Mutating a minibinder against a Nudix hydrolase domain-containing protein from Bacillales

Target sequence: MHPRTNVLGIVTRNKDILVEEKFGKHSKGTGPFYRPIGGTIELGEHSRETLVREFYEELGVEITIKSHITCLENIFKVDENIGHEITQIYLVEFIDSNLYELSRFNVIEGEEISFAKWVPIADFELGKRILYPDGITDLLKDIT

Starting binder: MKTRRERLREEREEAARELLELARKYLKLIEEGKAKADTSAFSSGILDDYSVFFTREGVYVYNDDDPDNFELVPYEEFEAFLEELLEELQ

Backbone model:
Amino acid sequence: MHPRTNVLGIVTRNKDILVEEKFGKHSKGTGPFYRPIGGTIELGEHSRETLVREFYEELGVEITIKSHITCLENIFKVDENIGHEITQIYLVEFIDSNLYELSRFNVIEGEEISFAKWVPIADFELGKRILYPDGITDLLKDIT
Amino acid sequence: MKTRRERLREEREEAARELLELARKYLKLIEEGKAKADTSAFSSGILDDYSVFFTREGVYVYNDDDPDNFELVPYEEFEAFLEELLEELQ
């Protein structure tokens, strides 16, 4: 088929990053893994527009986009399937500063509910936890 | 005025109640044949340093201190598991 075009928003609090916690098969094994909040870029939508929409739809929150960090490309396998993603990455902030006091966030994706939480960036840097997409952890040193 | 210990206990108990509600929801979806096969987990949750994932196979649990290991808890045993966990955390 075609590469998937995504956008992700990095939100930091001190030395923590906001990530969605997921569980299942992924390119590095089976178990828990993490991604920043974001989603698929729809046809005709600028990635900045997508990011604002996804934060609103999934978390019910408003953001300010602070800067474009980079675009990552990842090609990987899960079982026998090839994944291919092109991901725009932005630094963002919550407009409502009270949101930084929450320990967790409900993430709503259709009928599914999951959670996002603050995870120490060091956990990803040390390999204690797995953050996707590949390459994003290296960017976090420049942001904090 | 609540102490830090009392506040933490209340937060853990509230989290445990929310996890039980999710477990009951997803067990019902599984029993009704509405659990989708294309996802590994329907939902997740957090209690203290524990992360929890509700799947068709049961409830996967792992502790932040040992993230490479997870335990599969049957839905019918999950309430007892949480009660034991809350006692351990006290």

The structures and the effect of every mutation were inferred from computer predictions, not measured.

Candidate 1. Bottom line on L22->Y, K25->L, T39->V and F70->L in the binder: poorer predicted binding. Positions 22 and 25 sat in the first helix, and 39 and 70 in loops. Neither this candidate nor the starting binder could be placed reliably on the target, so there were no contacts to explain the drop. The starting binder remained the parent sequence, meaning the best so far and the base for the next mutations.

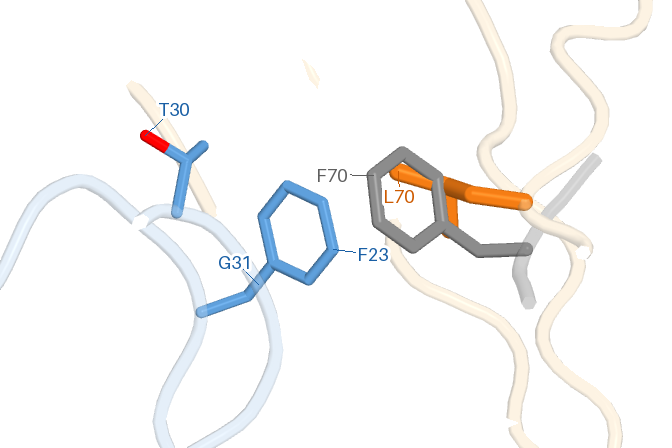
F70->L near target F23, T30 and G31, with the old side chain in gray, the new one in orange and target residues in blue. In every panel, a dashed line is a polar contact in that particular model; some don't hold up in repeat predictions, and the text doesn't count them.

Candidate 2. L22->F, A41->I, S44->D and F70->M, when placed in the parent sequence, shifted predicted binding unfavorably. The set enlarged a helix residue and a loop residue, put a negative charge in the first strand and swapped a ring for a flexible chain. With the binding mode still uncertain, no one mutation could be blamed, and all were dropped.

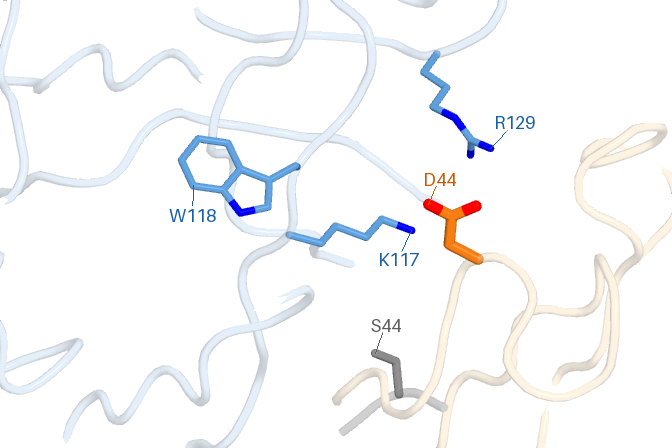
S44->D with target K117, W118 and R129, the old binder laid onto the new pose.

Candidate 3. Predicted binding verdict for L22->S and F53->L in the binder: worsened. Both reduced hydrophobic bulk, in the first helix and second strand respectively. That might have cost packing within the binder or against the target, but the model offered no dependable complex to check. The parent sequence stayed.

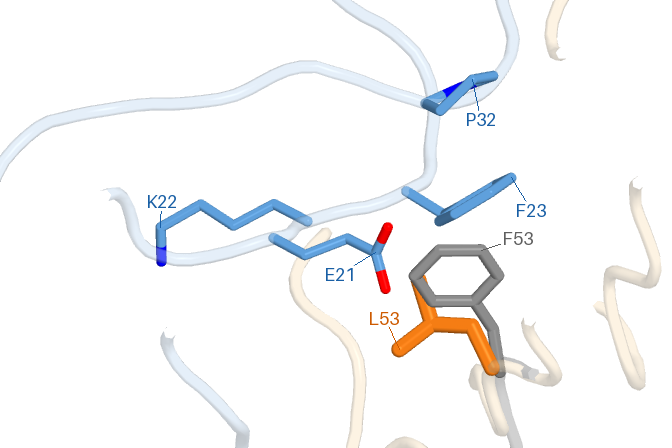
F53->L with target E21, K22, F23 and P32.

Candidate 4. Following G45->V, the modelled complex was about equally stable. Valine generally suits a strand better than glycine does, yet putting it in the binder's first strand did not settle where the binder sat. G45 was retained.

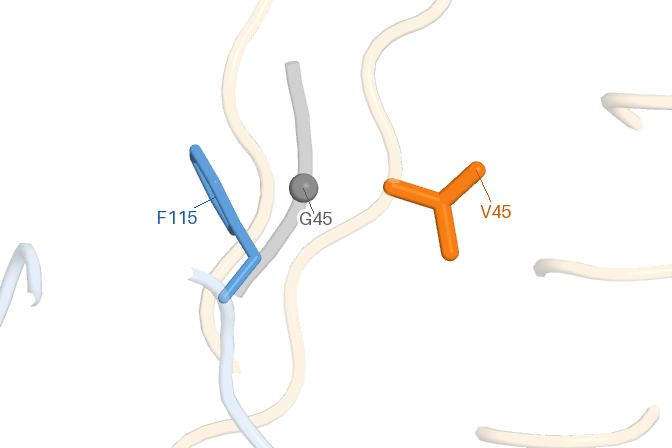
G45->V beside target F115.

Candidate 5. Edited by K25->F, A41->E, F53->R and D64->N, the binder was expected to bind less strongly. Every one of these added or removed a charge, across the first helix, the second strand and two loops. Docking remained unresolved, so their effects could not be traced, and none was kept.

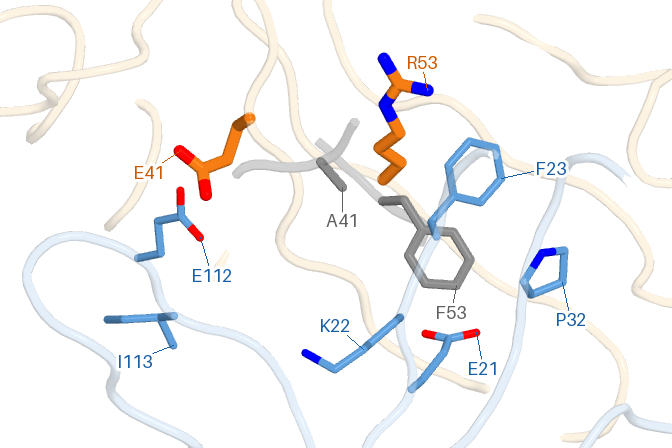
F53->R and A41->E with target E21, K22, F23, P32, E112 and I113.

Candidate 6. The effect of F53->M on predicted binding was roughly neutral. Methionine kept this second-strand position hydrophobic while giving up the ring. There was still no trustworthy interface to read, and the parent sequence was unchanged.

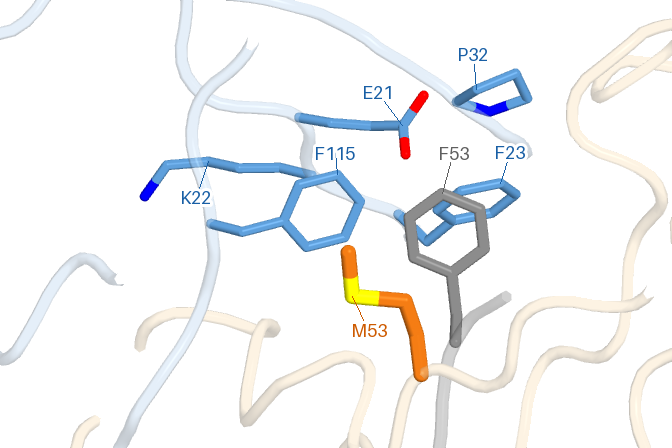
F53->M with target E21, K22, F23, P32 and F115.

Candidate 7. Bottom line on F53->V: predicted binding essentially unaffected. The smaller, branched side chain also left the binder without a defined site, and it was not adopted. Ties between such uncertain models said little about what position 53 would need in a formed interface.

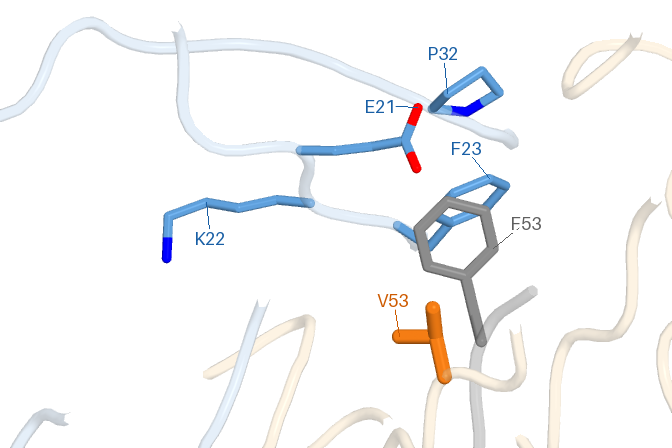
F53->V with target E21, K22, F23 and P32.

Candidate 8. T39->P and S40->H, placed together in the parent sequence, shifted predicted binding favorably. The binder now took up a defined position. In the loop before its first strand, P39 made a backbone-to-backbone hydrogen bond with target K25, while H40 rested against target G24 and F33 and hydrogen bonded to the backbone of that same lysine. Proline may have stiffened the loop, and histidine offered a ring that could both pack and hydrogen bond, but their contributions were not separated. This became the parent sequence.

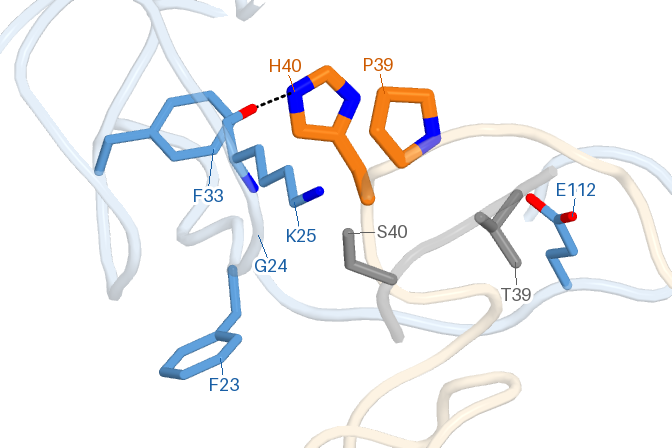
S40->H and T39->P with target F23, G24, K25, F33 and E112.

Candidate 9. Predicted verdict on I46->P in the binder: binding worsened. I46, in the first strand, had lain against target R104 and F115, and with proline there the model lost its confident placement altogether. Proline lacks a backbone NH and fits strands poorly, so it probably disturbed the strand as well as removing a useful hydrophobic side chain. I46 stayed.

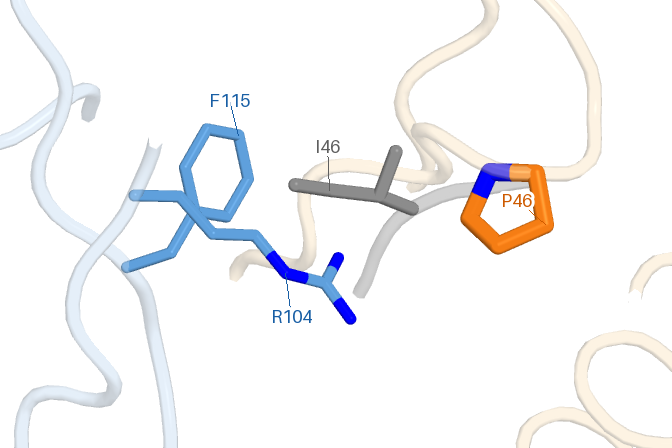
I46->P with target R104 and F115, the variant laid onto the earlier design's pose.

Candidate 10. Following S43->A, the complex was predicted to be far more stable. This loop serine had hydrogen bonded to the backbone of target I113, whereas alanine only grazed that residue. The contacts alone did not account for so large a gain. Possibly a nonpolar group suited the neighborhood of I113 better than a hydroxyl, which has to shed water to bind. A43 was carried forward.

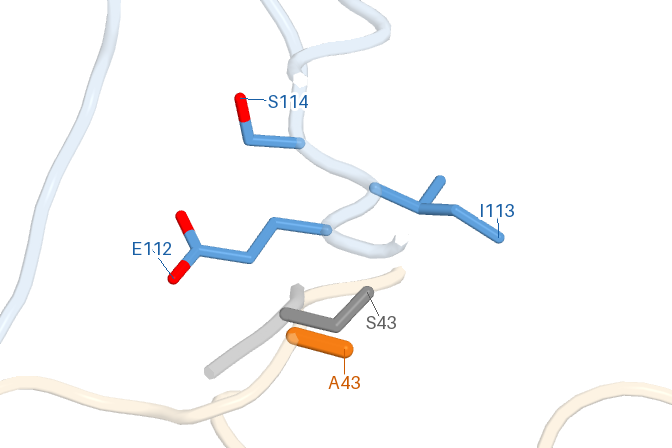
S43->A with target E112, I113 and S114.

Candidate 11. With K36->A, the binder was expected to hold the target less strongly. The loop lysine had made only glancing contact with target E112, and alanine made no consistent contact. Binder D64 gained a salt bridge to target R129, yet the net result was still a loss. A positive charge near the acidic E111 and E112 may have helped even without close pairing, and K36 was retained.

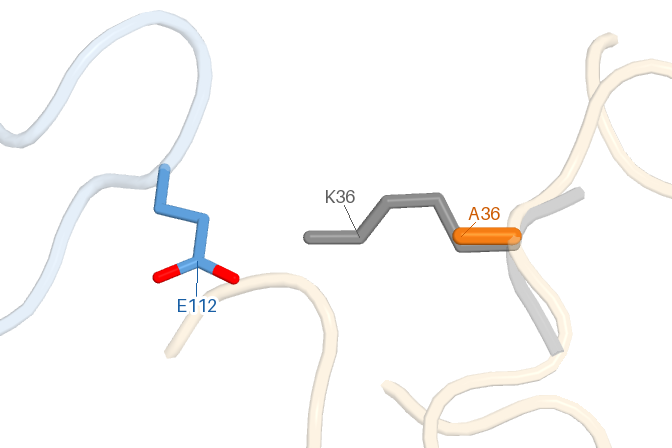
K36->A beside target E112.

Candidate 12. The effect of P67->Y on predicted binding was negative. The loop proline had packed against target R129, and tyrosine reached both K128 and R129. Touching more of the target was therefore not enough. The large ring may have fitted awkwardly, though the contacts showed no clear cause. The parent sequence kept P67.

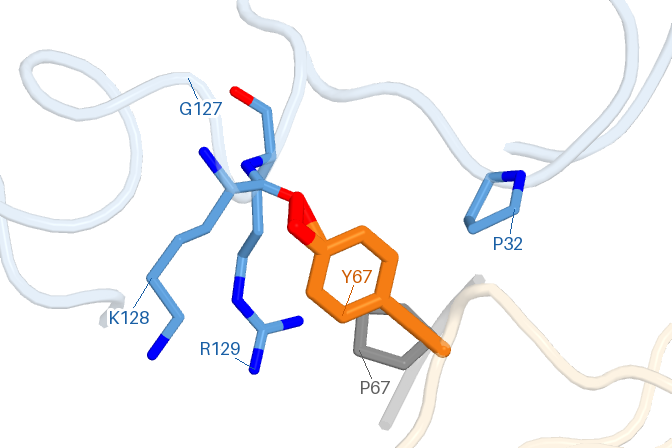
P67->Y with target P32, G127, K128 and R129.

Candidate 13. Bottom line on A43->I: improved predicted binding. Alanine had brushed target I113, and isoleucine lightly touched both E111 and I113. More happened nearby, where binder K25 now packed against target I113, L29 against E111 and F42 against E112. The larger hydrophobic side chain seemed to help seat the first helix and the loop together on this stretch of the target. I43 joined the parent sequence.

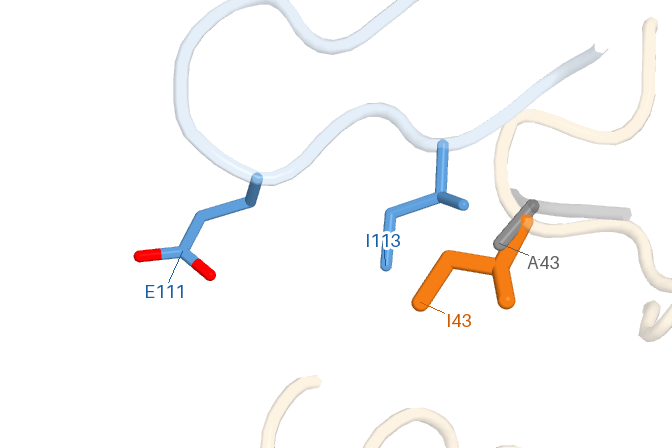
A43->I with target E111 and I113.

Candidate 14. F42->Y, I43->M, D48->P and P67->I, when put into the parent sequence, shifted predicted binding sharply for the worse. Y42 kept the packing on target E112 and the backbone pairing with I113 but no longer reached E111. M43 packed against target I113, and I67 against P32 and R129. P48 lost the hydrogen bond that the D48 backbone had made to target R104.

Elsewhere, binder P39 gained contact with target G24, but L29 left E111, and H40 lost both G24 and its bond to the target K25 backbone. Several anchors thus loosened at once. Proline at 48 was a plausible cause, though it was never tested alone, and the whole set was discarded.

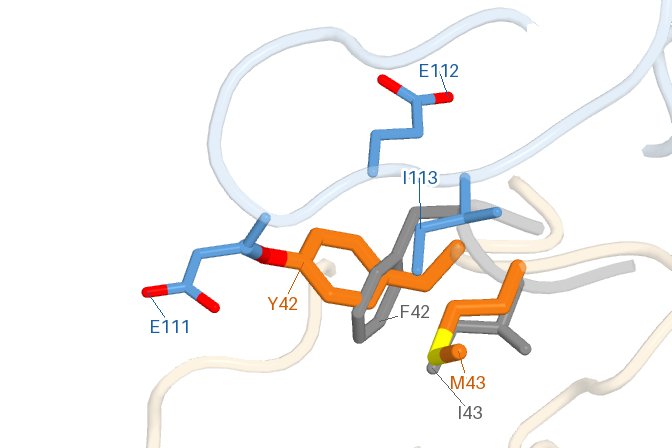
F42->Y and I43->M with target E111, E112 and I113.

Candidate 15. Predicted binding verdict, F53->H in the binder: improved. Phenylalanine had packed against target E21, K22 and F23, and histidine kept these while adding F115. Binder S44 gained packing on target S114 and F115 but lost a hydrogen bond to the I113 backbone. I43 settled against target I113, and F70 moved off T30. A smaller, more polar ring may have suited this mix of charged and aromatic neighbors. The earlier substitutions at 53 had been made before the binder had a defined site, so they were not directly comparable. H53 was kept.

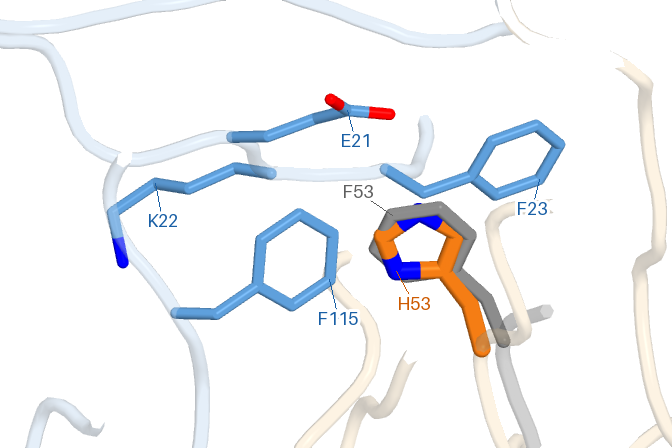
F53->H with target E21, K22, F23 and F115.

Candidate 16. Following L29->N, the modelled complex was less stable. Leucine in the first helix had packed against target E111, which asparagine only skimmed. A new salt bridge from binder K25 to E111 did not make up the difference. Nonpolar packing, perhaps on the carbon portion of the glutamate, seemed to matter here, and asparagine is also a poorer helix former. L29 stayed.

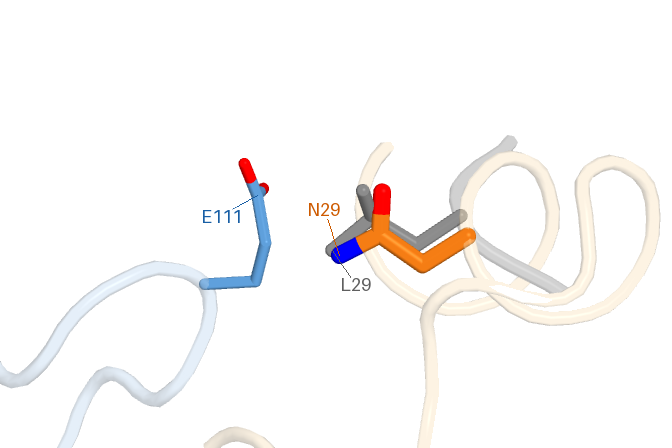
L29->N beside target E111.

Candidate 17. Edited by P39->N, F42->L, S51->A and P67->I, the binder was predicted to bind more strongly. N39 preserved the backbone hydrogen bond with target K25, so that bond did not require proline. L42 gave up target E111 but held the packing on E112 and the backbone pairing with I113. In the second strand, A51 traded serine's hydrogen bond to target E21 for light contact with E21 and F115. I67 packed against target P32 and R129, which proline had only brushed.

Binder K34 also gained a salt bridge with target E111, while I43 eased off I113. No single mutation could take the credit, especially as P67->I had also been part of candidate 14. All four entered the parent sequence.

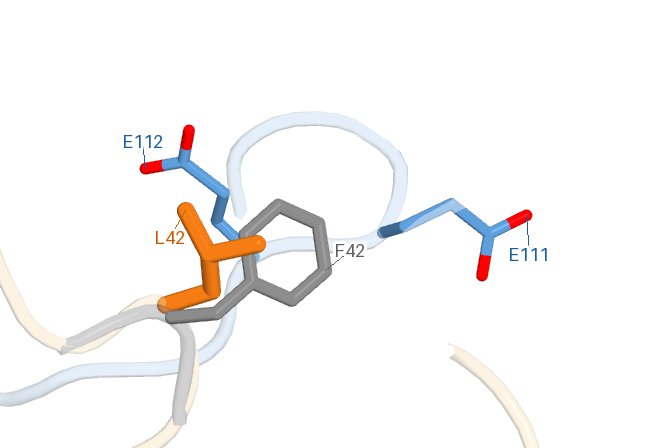
F42->L with target E111 and E112.

Candidate 18. The effect of L42->F and G45->E on predicted binding was strongly negative. The binder shifted on the target. F42 packed against I113 but lost leucine's contact with E112 and its backbone pairing with I113. G45 had lightly touched target F115, whereas E45 grazed S103. Binder A41 took over the pairing with I113 and packed on S114 and F115, suggesting a slip in strand register, and the helix residues L22, K25 and L29 lost their packing on target I113 and E111. Since earlier parent sequences had accommodated F42, a charged side chain crowding F115 was the likelier cause, although G45->E was not isolated. Neither mutation was kept.

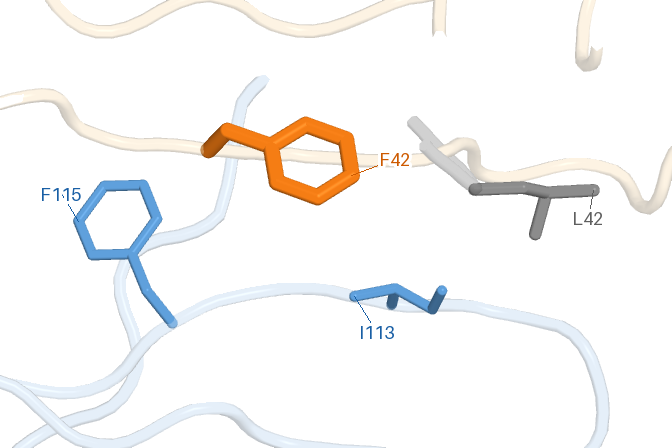
L42->F with target I113 and F115, the old binder laid onto the new pose.

The best design overall was candidate 17, which had a confidently modelled interface and far better predicted binding than the start. It carried T39->N, S40->H, F42->L, S43->I, S51->A, F53->H and P67->I.

Final binder: MKTRRERLREEREEAARELLELARKYLKLIEEGKAKADNHALISGILDDYAVHFTREGVYVYNDDDIDNFELVPYEEFEAFLEELLEELQ

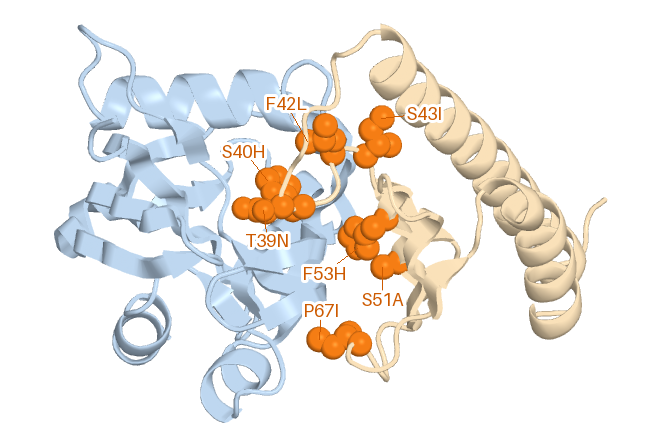
The whole final complex, with the target in pale blue, the binder in pale orange and side chains that differ from the start as orange spheres.

Taken together, the predictions favored a binder that paired its backbone with two stretches of the target: binder N39 and A41 with target K25 and F23, and binder L42 and S44 with target I113. Around that pairing they favored mostly nonpolar side chains, with L22 and the stem of binder K25 on target I113, L29 on E111, L42 on E112, and I46 on R104 and F115. At binder position 43, isoleucine did better than alanine, and alanine far better than serine.

The target surface around F23, P32 and F33 was covered by rings from binder H40, H53, Y60, Y62 and F70, with histidine preferred to phenylalanine at 53 and I67 packing alongside. Complementary charges completed the interface: binder K34 paired with target E111, lysine was favored over alanine at 36, and D64 paired with target K117 and R129 despite lying close to the like-charged E21.

The predictions argued against proline at binder position 46, asparagine at 29 and tyrosine at 67. Less certainly, because they came with other mutations, proline at 48 and glutamate at 45 also looked best avoided.